User: Which surface of the target does this minibinder cover? The target is an archaeal HTH asnC-type domain-containing protein.

Target sequence: MGLDEKDLKILEILKQNAKLTTSQISKKTKIPITTVYNRIKGLENGGVIKGYTVMLNHKLLGEEVLVYILVTVNYNVPGKKVSQEVIANQIKKSQNVEEVNITTGEKDIIVKARFGSISQLNDFVTKTLRNIEGVDKTQTMVVLSEI

Starting binder: SRRERAAYNLGVTLAADYLTRRELRALQASPKGVSRADLERQVREVVKDPDRLREALEQVEIGYRTAERLLQ

Backbone model:
Amino acid sequence: MGLDEKDLKILEILKQNAKLTTSQISKKTKIPITTVYNRIKGLENGGVIKGYTVMLNHKLLGEEVLVYILVTVNYNVPGKKVSQEVIANQIKKSQNVEEVNITTGEKDIIVKARFGSISQLNDFVTKTLRNIEGVDKTQTMVVLSEI
Amino acid sequence: SRRERAAYNLGVTLAADYLTRRELRALQASPKGVSRADLERQVREVVKDPDRLREALEQVEIGYRTAERLLQ
Repeated sequence: MGLDEKDLKILEILKQNAKLTTSQISKKTKIPITTVYNRIKGLENGGVIKGYTVMLNHKLLGEEVLVYILVTVNYNVPGKKVSQEVIANQIKKSQNVEEVNITTGEKDIIVKARFGSISQLNDFVTKTLRNIEGVDKTQTMVVLSEI
Repeated sequence: SRRERAAYNLGVTLAADYLTRRELRALQASPKGVSRADLERQVREVVKDPDRLREALEQVEIGYRTAERLLQ
């Protein structure tokens, strides 16, 4: 049971602005209000919509240091089976981490994180990340400009 | 100063990408400097491999320039 054209139209609108009322979505899509409501409830109950969040202005929050960190995993830890998923989940627990993805290629994990200061970044990389069992190498890329 | 300490910390962070776990611990155990020259000296003391040393020193420079740009 796939999504139909109405579901996809509603999702596209919500992706741009989830604060829109069902009435506003109805006007934009020309789908009746009750149908919009029922479709959104179905998308939520069915798990297509996993949740709602906000987009933040991190500069105004004093969180101006944005980084991407590439991580390699050392699978040769004596006496243990090292799992990328376990390591990625450990990294994700840190409050400053926004995203963690396991990737193909030369690196195993990519981390997106934001910090209020370079001191916080330093502590995360050198004390938290590098001390996770199974984390071999890191490469830190500081974002100079967000386009 | 706070700006100098931030630049030093960013230099350490980026240079750490080219340090082994032992070398990083040795660097962190060193008395903290404030100047770029202090950090470069400390990196030379702990990094044995010539290629990694060159990369680490380049990252110290990038760290200082990046910190200045971020803290304008």

Expert: It covers a helical stretch of the target, from Ile118 to about Arg130, and the loops and strand that follow, out to Leu144. The binder's first helix makes most of the contacts, with help from its second and fourth. However plausible they seem, all structures and binding effects here are computed, not measured.

Each design is compared with the reference, meaning the best design so far. The binder has 72 residues, so higher numbers always belong to the target.

User: What does swapping glutamine 28 to leucine do?

Expert: It is predicted to improve binding. In the binder's second helix, Gln28 hydrogen-bonds to target Thr126, whereas leucine rests against that residue. Threonine has a methyl group as well as a hydroxyl, so a nonpolar neighbor may suit it. This design becomes the reference.

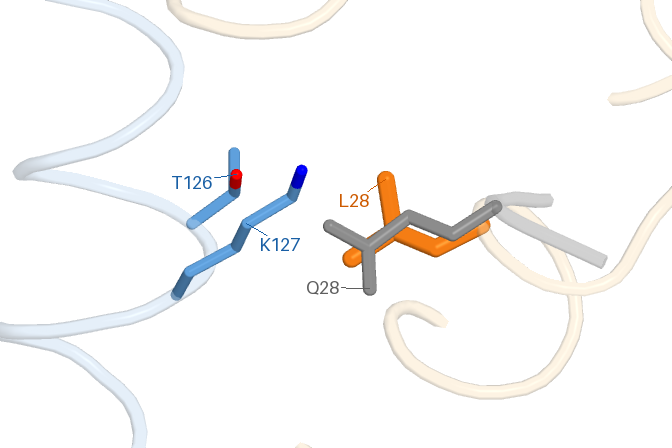
Glutamine 28 to leucine, with the old side chain gray, the new one orange, and target Thr126 and Lys127 blue. Throughout, dashed lines are the polar contacts of just the one model drawn; the text counts only contacts that most of the models share.

User: What about threonine 13 to asparagine with leucine 24 to phenylalanine?

Expert: The pair is strongly disfavored by the calculation. Thr13, in the first helix, sits against target Leu121 and Val125 and hydrogen-bonds to Asn122. Leu24, in the second, lies on Thr126 and Arg130. The altered binder cannot be placed reliably, so its contacts are unknown and neither swap can be singled out.

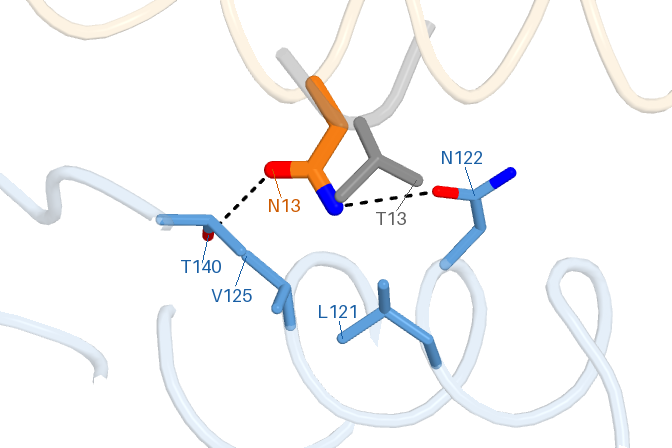
Threonine 13 to asparagine, near target Leu121, Asn122 and Val125.

User: And threonine 13 to isoleucine?

Expert: The modelled interaction gets much weaker. Isoleucine touches target Leu121, Asn122 and Thr140, but gives up the Val125 contact and threonine's hydrogen bond to Asn122. Those losses may matter in this setting, even though binder Asn9 gains a bond to Asn122.

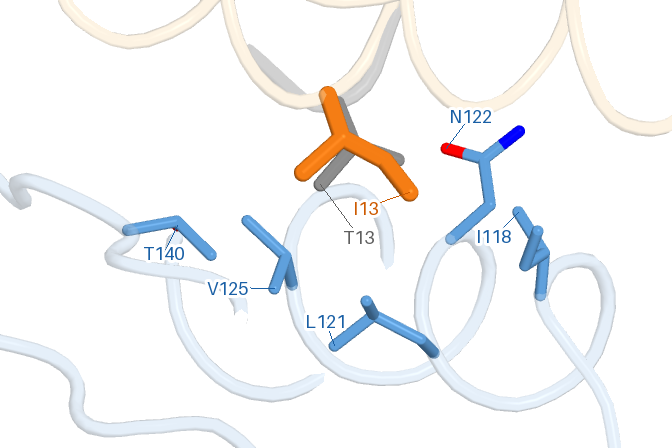
Threonine 13 to isoleucine, among target Leu121, Asn122, Val125 and Thr140.

User: How does threonine 13 to tyrosine fare with alanine 16 to glutamine?

Expert: This design is expected to reduce affinity sharply. In the reference, the backbone of binder Ala16 hydrogen-bonds to target Arg130, a helical turn beyond Thr13. Both replacements are larger and might crowd the interface, but there is no dependable model of the complex to confirm it.

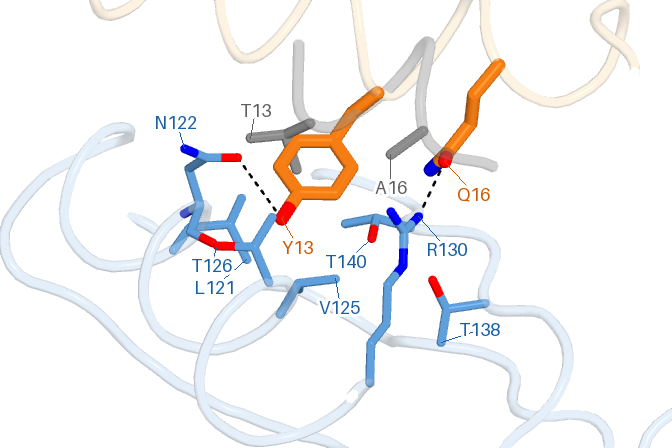
Threonine 13 to tyrosine and alanine 16 to glutamine, with target Asn122, Val125 and Arg130.

User: Suppose the swaps are valine 12 to phenylalanine and glutamate 40 to aspartate.

Expert: Together they are favored by the calculation. Val12, in the first helix, only grazes target Asn122 and Thr126, while the longer phenylalanine settles against Thr126. Position 40, in the third helix, has no lasting target contact either way. Binder Asn9 also gains contact with Ile118, and Asp17 adds a hydrogen bond to Thr140. The ring offers a plausible explanation, though neither swap is isolated. Both enter the reference.

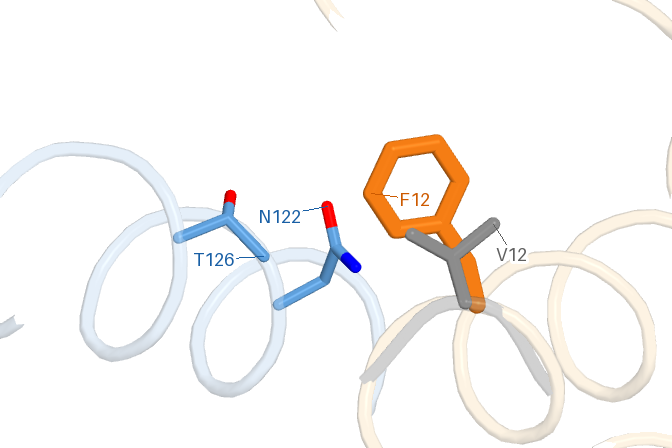
Valine 12 to phenylalanine, beside target Asn122 and Thr126.

User: What happens with aspartate 17 to tyrosine and leucine 28 to asparagine?

Expert: They are predicted to impair binding severely. Asp17, in the first helix, hydrogen-bonds to Thr138 and Thr140 on the target strand. Tyrosine loses those bonds and leans on Lys137 and Gln139. Leu28 lies against Thr126 and Lys127, but asparagine hardly reaches Thr126. Binder Asn9 and Thr13 lose contacts too, so the damage appears spread across the interface.

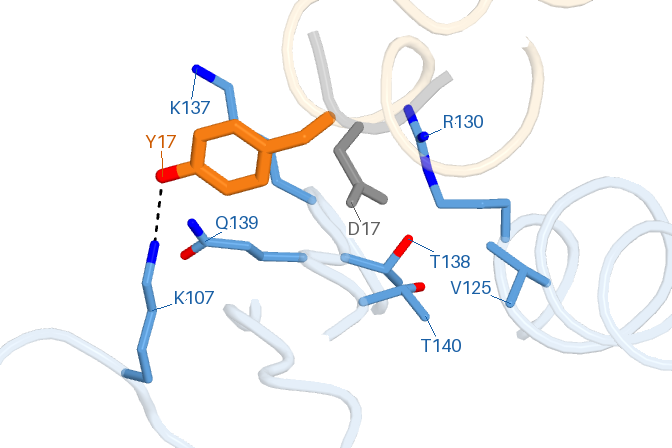
Aspartate 17 to tyrosine, with target Lys137, Thr138, Gln139 and Thr140.

User: And arginine 21 to glutamine with leucine 28 to glutamine?

Expert: Predicted binding is essentially unchanged. Arg21, in the second helix, hydrogen-bonds to the target backbone at Arg130 and Val135; glutamine bonds to Asn131 instead. Gln28 trades leucine's packing for a bond to Thr126. The new polar contacts may offset the losses, which include binder Asn9 against Ile118 and Thr13 against Leu121. The reference stays.

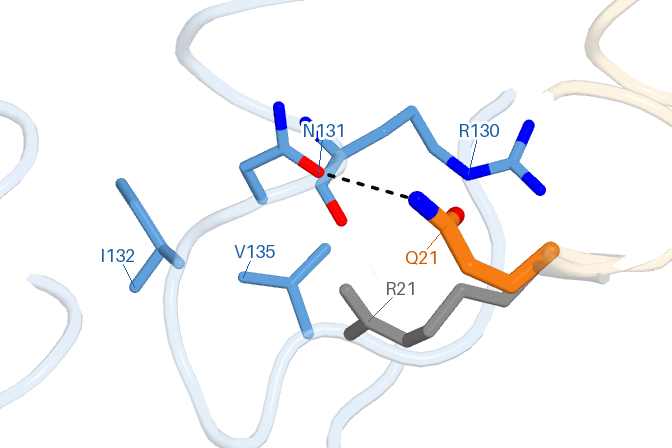
Arginine 21 to glutamine, near target Arg130, Asn131 and Val135.

User: What of threonine 13 to tyrosine with arginine 21 to threonine?

Expert: That combination is computed to be highly unfavorable. No trustworthy bound arrangement emerges. Tyrosine may be too bulky beside target Leu121 and Val125, and threonine too short for the backbone that Arg21 reaches, but their effects cannot be separated.

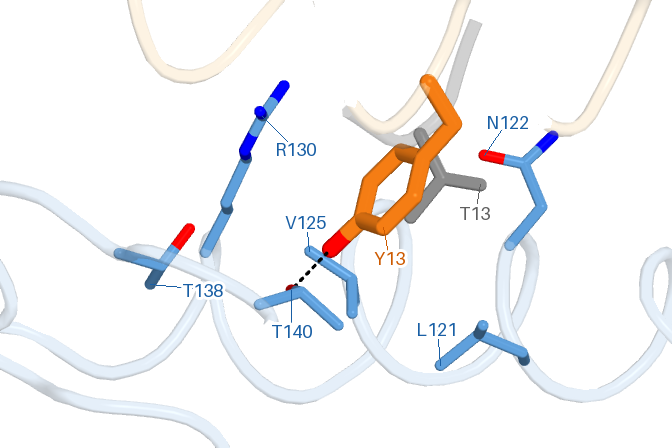
Threonine 13 to tyrosine, with target Leu121, Asn122 and Val125.

User: What does aspartate 17 to asparagine do?

Expert: It is expected to reduce affinity greatly. Asparagine still touches target Gln139 and bonds to the Thr140 backbone, but the bonds to the Thr138 and Thr140 side chains disappear. The two residues are nearly the same size, which suggests that the charged carboxylate is the better partner for these hydroxyls.

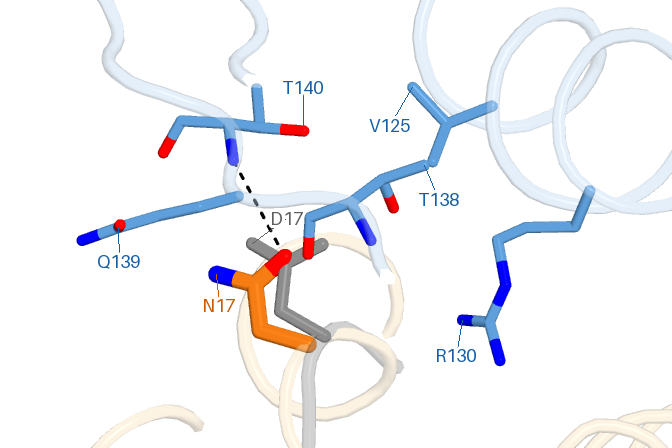
Aspartate 17 to asparagine, beside target Thr138, Gln139 and Thr140.

User: How about arginine 21 to valine?

Expert: The modelled interaction gets weaker. Valine just brushes target Arg130, and its short nonpolar side chain cannot replace arginine's hydrogen bonds to the backbone of Arg130 and Val135. Reach and a hydrogen-bond donor seem useful here.

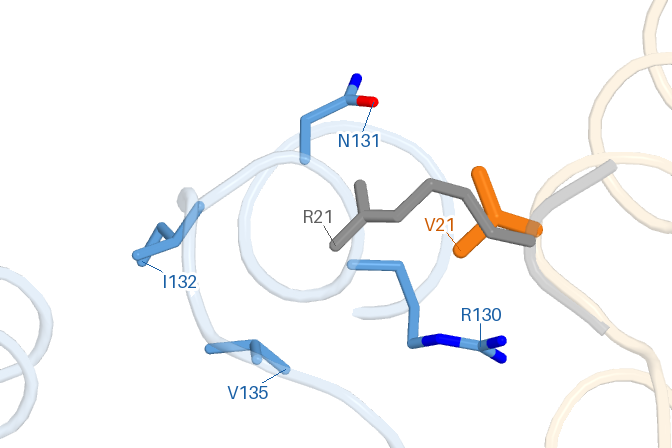
Arginine 21 to valine, near target Arg130 and Val135.

User: And arginine 5 to glutamate with glutamine 42 to tyrosine?

Expert: The calculation finds little difference, and neither swap is kept. These positions, in the first and third helices, make no persistent contact with the target before or after, which probably explains why even a charge reversal is tolerated.

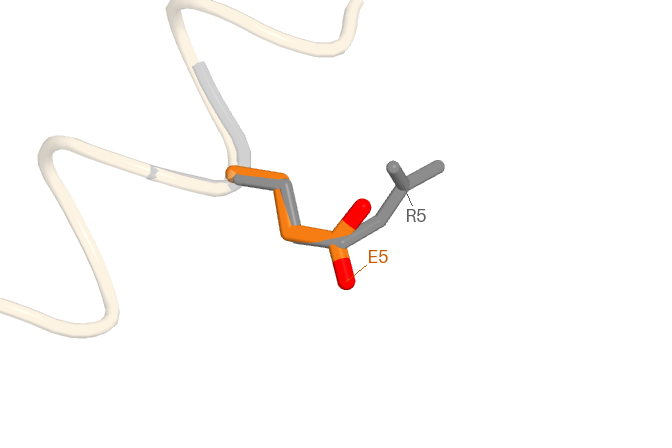
Arginine 5 to glutamate, with no target residue close enough to be drawn.

User: What comes of leucine 14 to histidine with aspartate 17 to asparagine?

Expert: This design is disfavored by the calculation. Leu14, in the first helix, rests on target Thr140, whereas histidine hydrogen-bonds to its backbone. Asn17 here bonds to Thr138 and Thr140, with a backbone link to Thr138 too. The penalty is milder than for Asn17 alone, so histidine may partly compensate for the missing carboxylate.

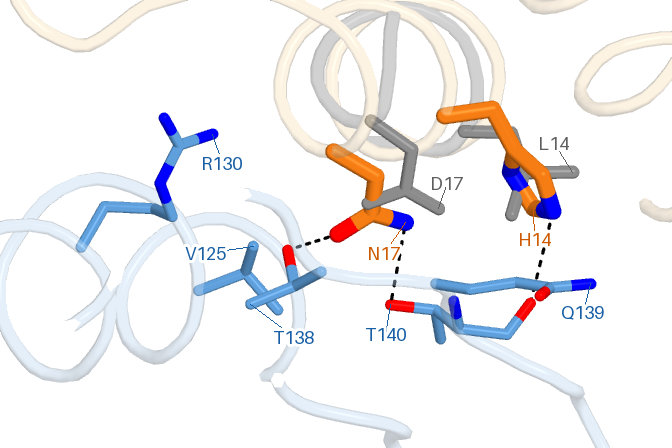
Leucine 14 to histidine and aspartate 17 to asparagine, with target Thr138, Gln139 and Thr140.

User: What about alanine 16 to glutamine by itself?

Expert: It is predicted to impair binding substantially. Glutamine keeps the backbone bond to target Arg130, touches Val125 and adds hydrogen bonds to Arg130 and Thr138. However, binder Asp17 loses a bond to Thr140. The larger side chain may disturb its neighbor, at a cost that the added contacts do not repay.

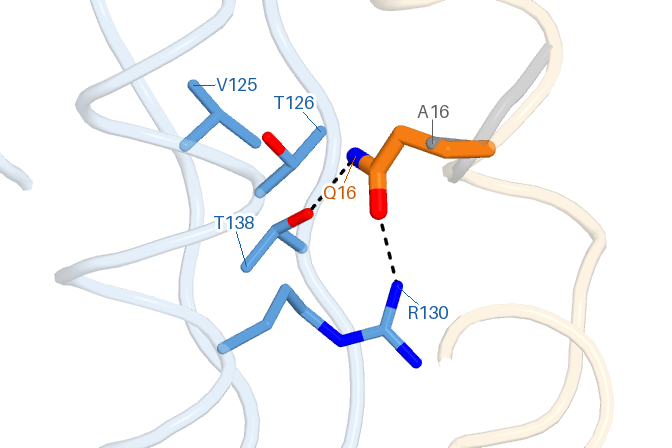
Alanine 16 to glutamine, among target Val125, Arg130 and Thr138.

User: And threonine 13 to histidine with leucine 14 to glutamine?

Expert: The calculation heavily disfavors them. The binder's position becomes too uncertain to read contacts from. Polar replacements may be poorly suited where Thr13 meets target Leu121 and Val125 and Leu14 meets Thr140, but that is conjecture.

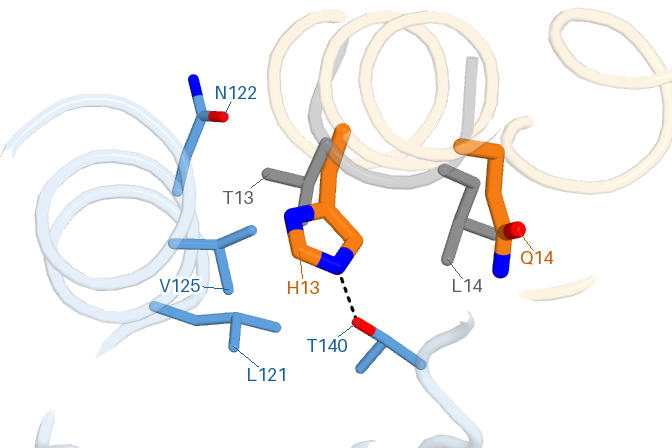
Threonine 13 to histidine and leucine 14 to glutamine, near target Leu121, Val125 and Thr140.

User: How does leucine 24 to arginine fare?

Expert: It is computed to be very unfavorable. Leucine covers target Thr126 and Arg130, while the arginine design yields no reliable placement. Losing nonpolar packing and bringing a positive charge close to Arg130 are both possible causes.

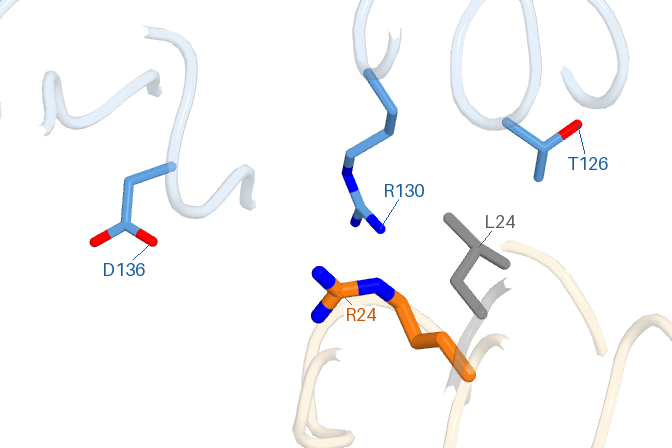
Leucine 24 to arginine, with target Thr126, Arg130 and Asp136.

User: What about aspartate 17 to serine?

Expert: The modelled interaction gets far weaker. Aspartate's network with target Thr138, Gln139 and Thr140 gives way to a hydrogen bond with the Thr138 backbone. Serine is uncharged and probably too short to span this stretch of strand.

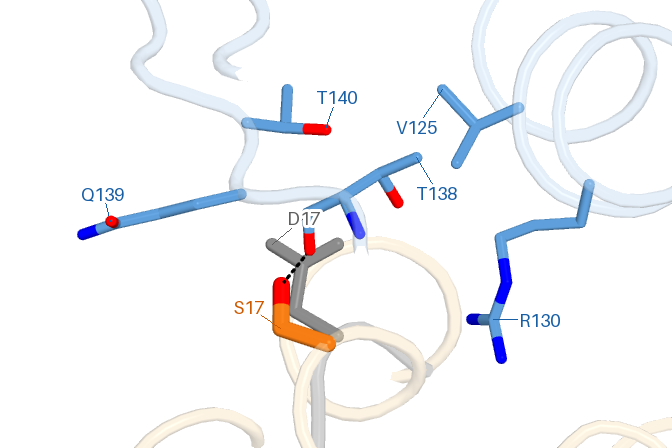
Aspartate 17 to serine, beside target Thr138, Gln139 and Thr140.

User: What happens with threonine 13 to isoleucine and leucine 14 to phenylalanine?

Expert: The pair is expected to enhance affinity, and becomes the reference. Ile13 again exchanges threonine's hydrogen bond and Val125 contact for packing with target Leu121, Asn122 and Thr140. Phe14 only skims Thr140 and Val142, where leucine rested on Thr140. Elsewhere, binder Asn9 bonds to Asn122 through its side chain instead of its backbone, the Tyr18 backbone bonds to Lys137, and Leu70 meets Ile118, while Thr66 leaves Val142.

Ile13 alone is strongly disfavored in an earlier reference, so context evidently matters. Phe14 may shift how the helices sit, but its own contacts do not explain the gain, and Phe12 and Asp40 are now present too.

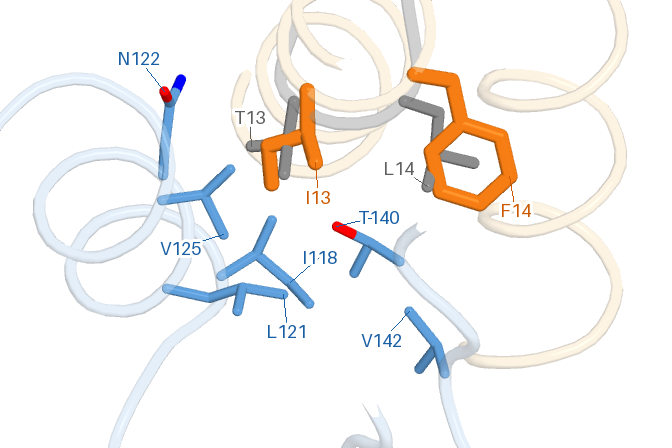
Threonine 13 to isoleucine and leucine 14 to phenylalanine, with target Leu121, Asn122, Thr140 and Val142.

User: And arginine 69 to asparagine?

Expert: Expected affinity stays about level, so Arg69 remains. Either side chain lies against target Leu144 from the fourth helix, suggesting that this contact does not need a positive charge.

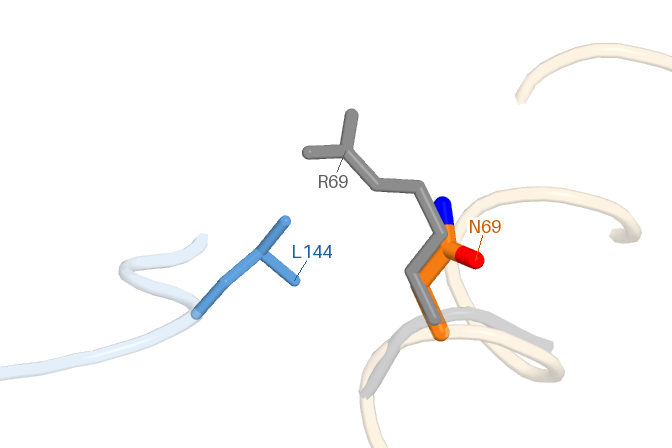
Arginine 69 to asparagine, beside target Leu144.

User: What about threonine 20 to aspartate with aspartate 40 to glutamate?

Expert: They are computed to be roughly neutral, and the reference holds. Position 20, in the loop after the first helix, makes only glancing contact with target Arg130 and Lys137 in either form, perhaps too little for a negative charge to help. Position 40 still has no stable target partner.

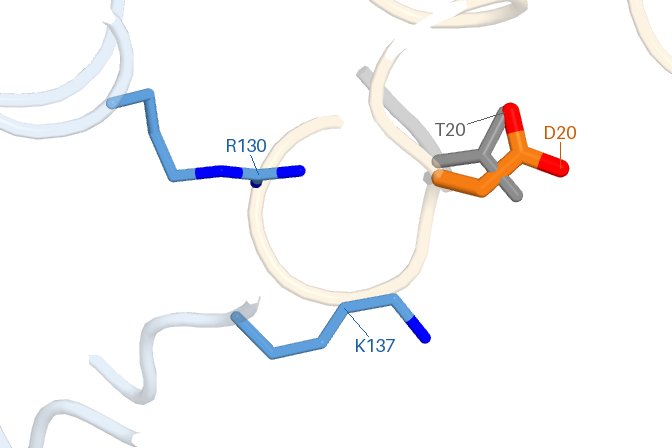
Threonine 20 to aspartate, near target Arg130 and Lys137.

User: Which design is best overall?

Expert: It is the one combining valine 12 to phenylalanine, threonine 13 to isoleucine, leucine 14 to phenylalanine, glutamine 28 to leucine and glutamate 40 to aspartate. Its modelled interaction is much stronger than the starting binder's, and its interface is predicted with confidence.

Final binder: SRRERAAYNLGFIFAADYLTRRELRALLASPKGVSRADLDRQVREVVKDPDRLREALEQVEIGYRTAERLLQ

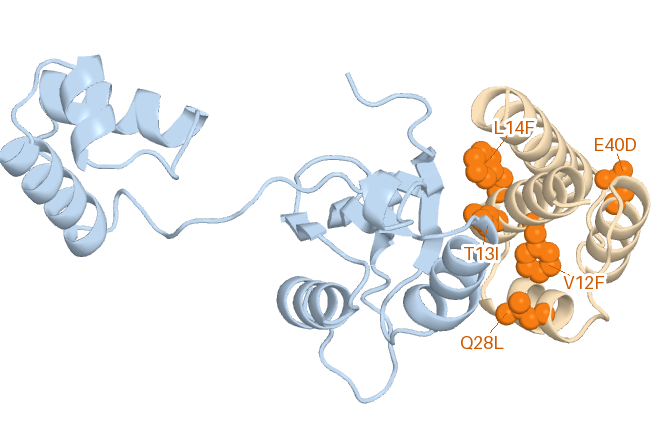
The whole final complex, with the target pale blue, the binder pale orange, and side chains that differ from the start as orange spheres.

User: So what does this target want from a binder?

Expert: The predictions favor nonpolar packing along the target's helical stretch and precise hydrogen bonds along its strand. Binder Phe12, Leu24 and Leu28 gather around target Thr126, while Asn9, Leu10 and Leu70 cover Ile118. At binder position 17, aspartate is preferred for bonding to Thr138 and Thr140, with a small alanine beside it at 16. Position 21 suits a long hydrogen-bond donor such as arginine, though glutamine is tolerated alongside Gln28. Position 13 suits a compact branched residue: threonine, or isoleucine in the design that also carries Phe12 and Phe14.

The calculation disfavors tyrosine, asparagine or serine at 17, glutamine at 16, valine at 21 and arginine at 24. Designs with a ring or asparagine at 13 also fare poorly, though each carries another swap. Binder positions 5, 20, 40, 42 and 69 appear more forgiving.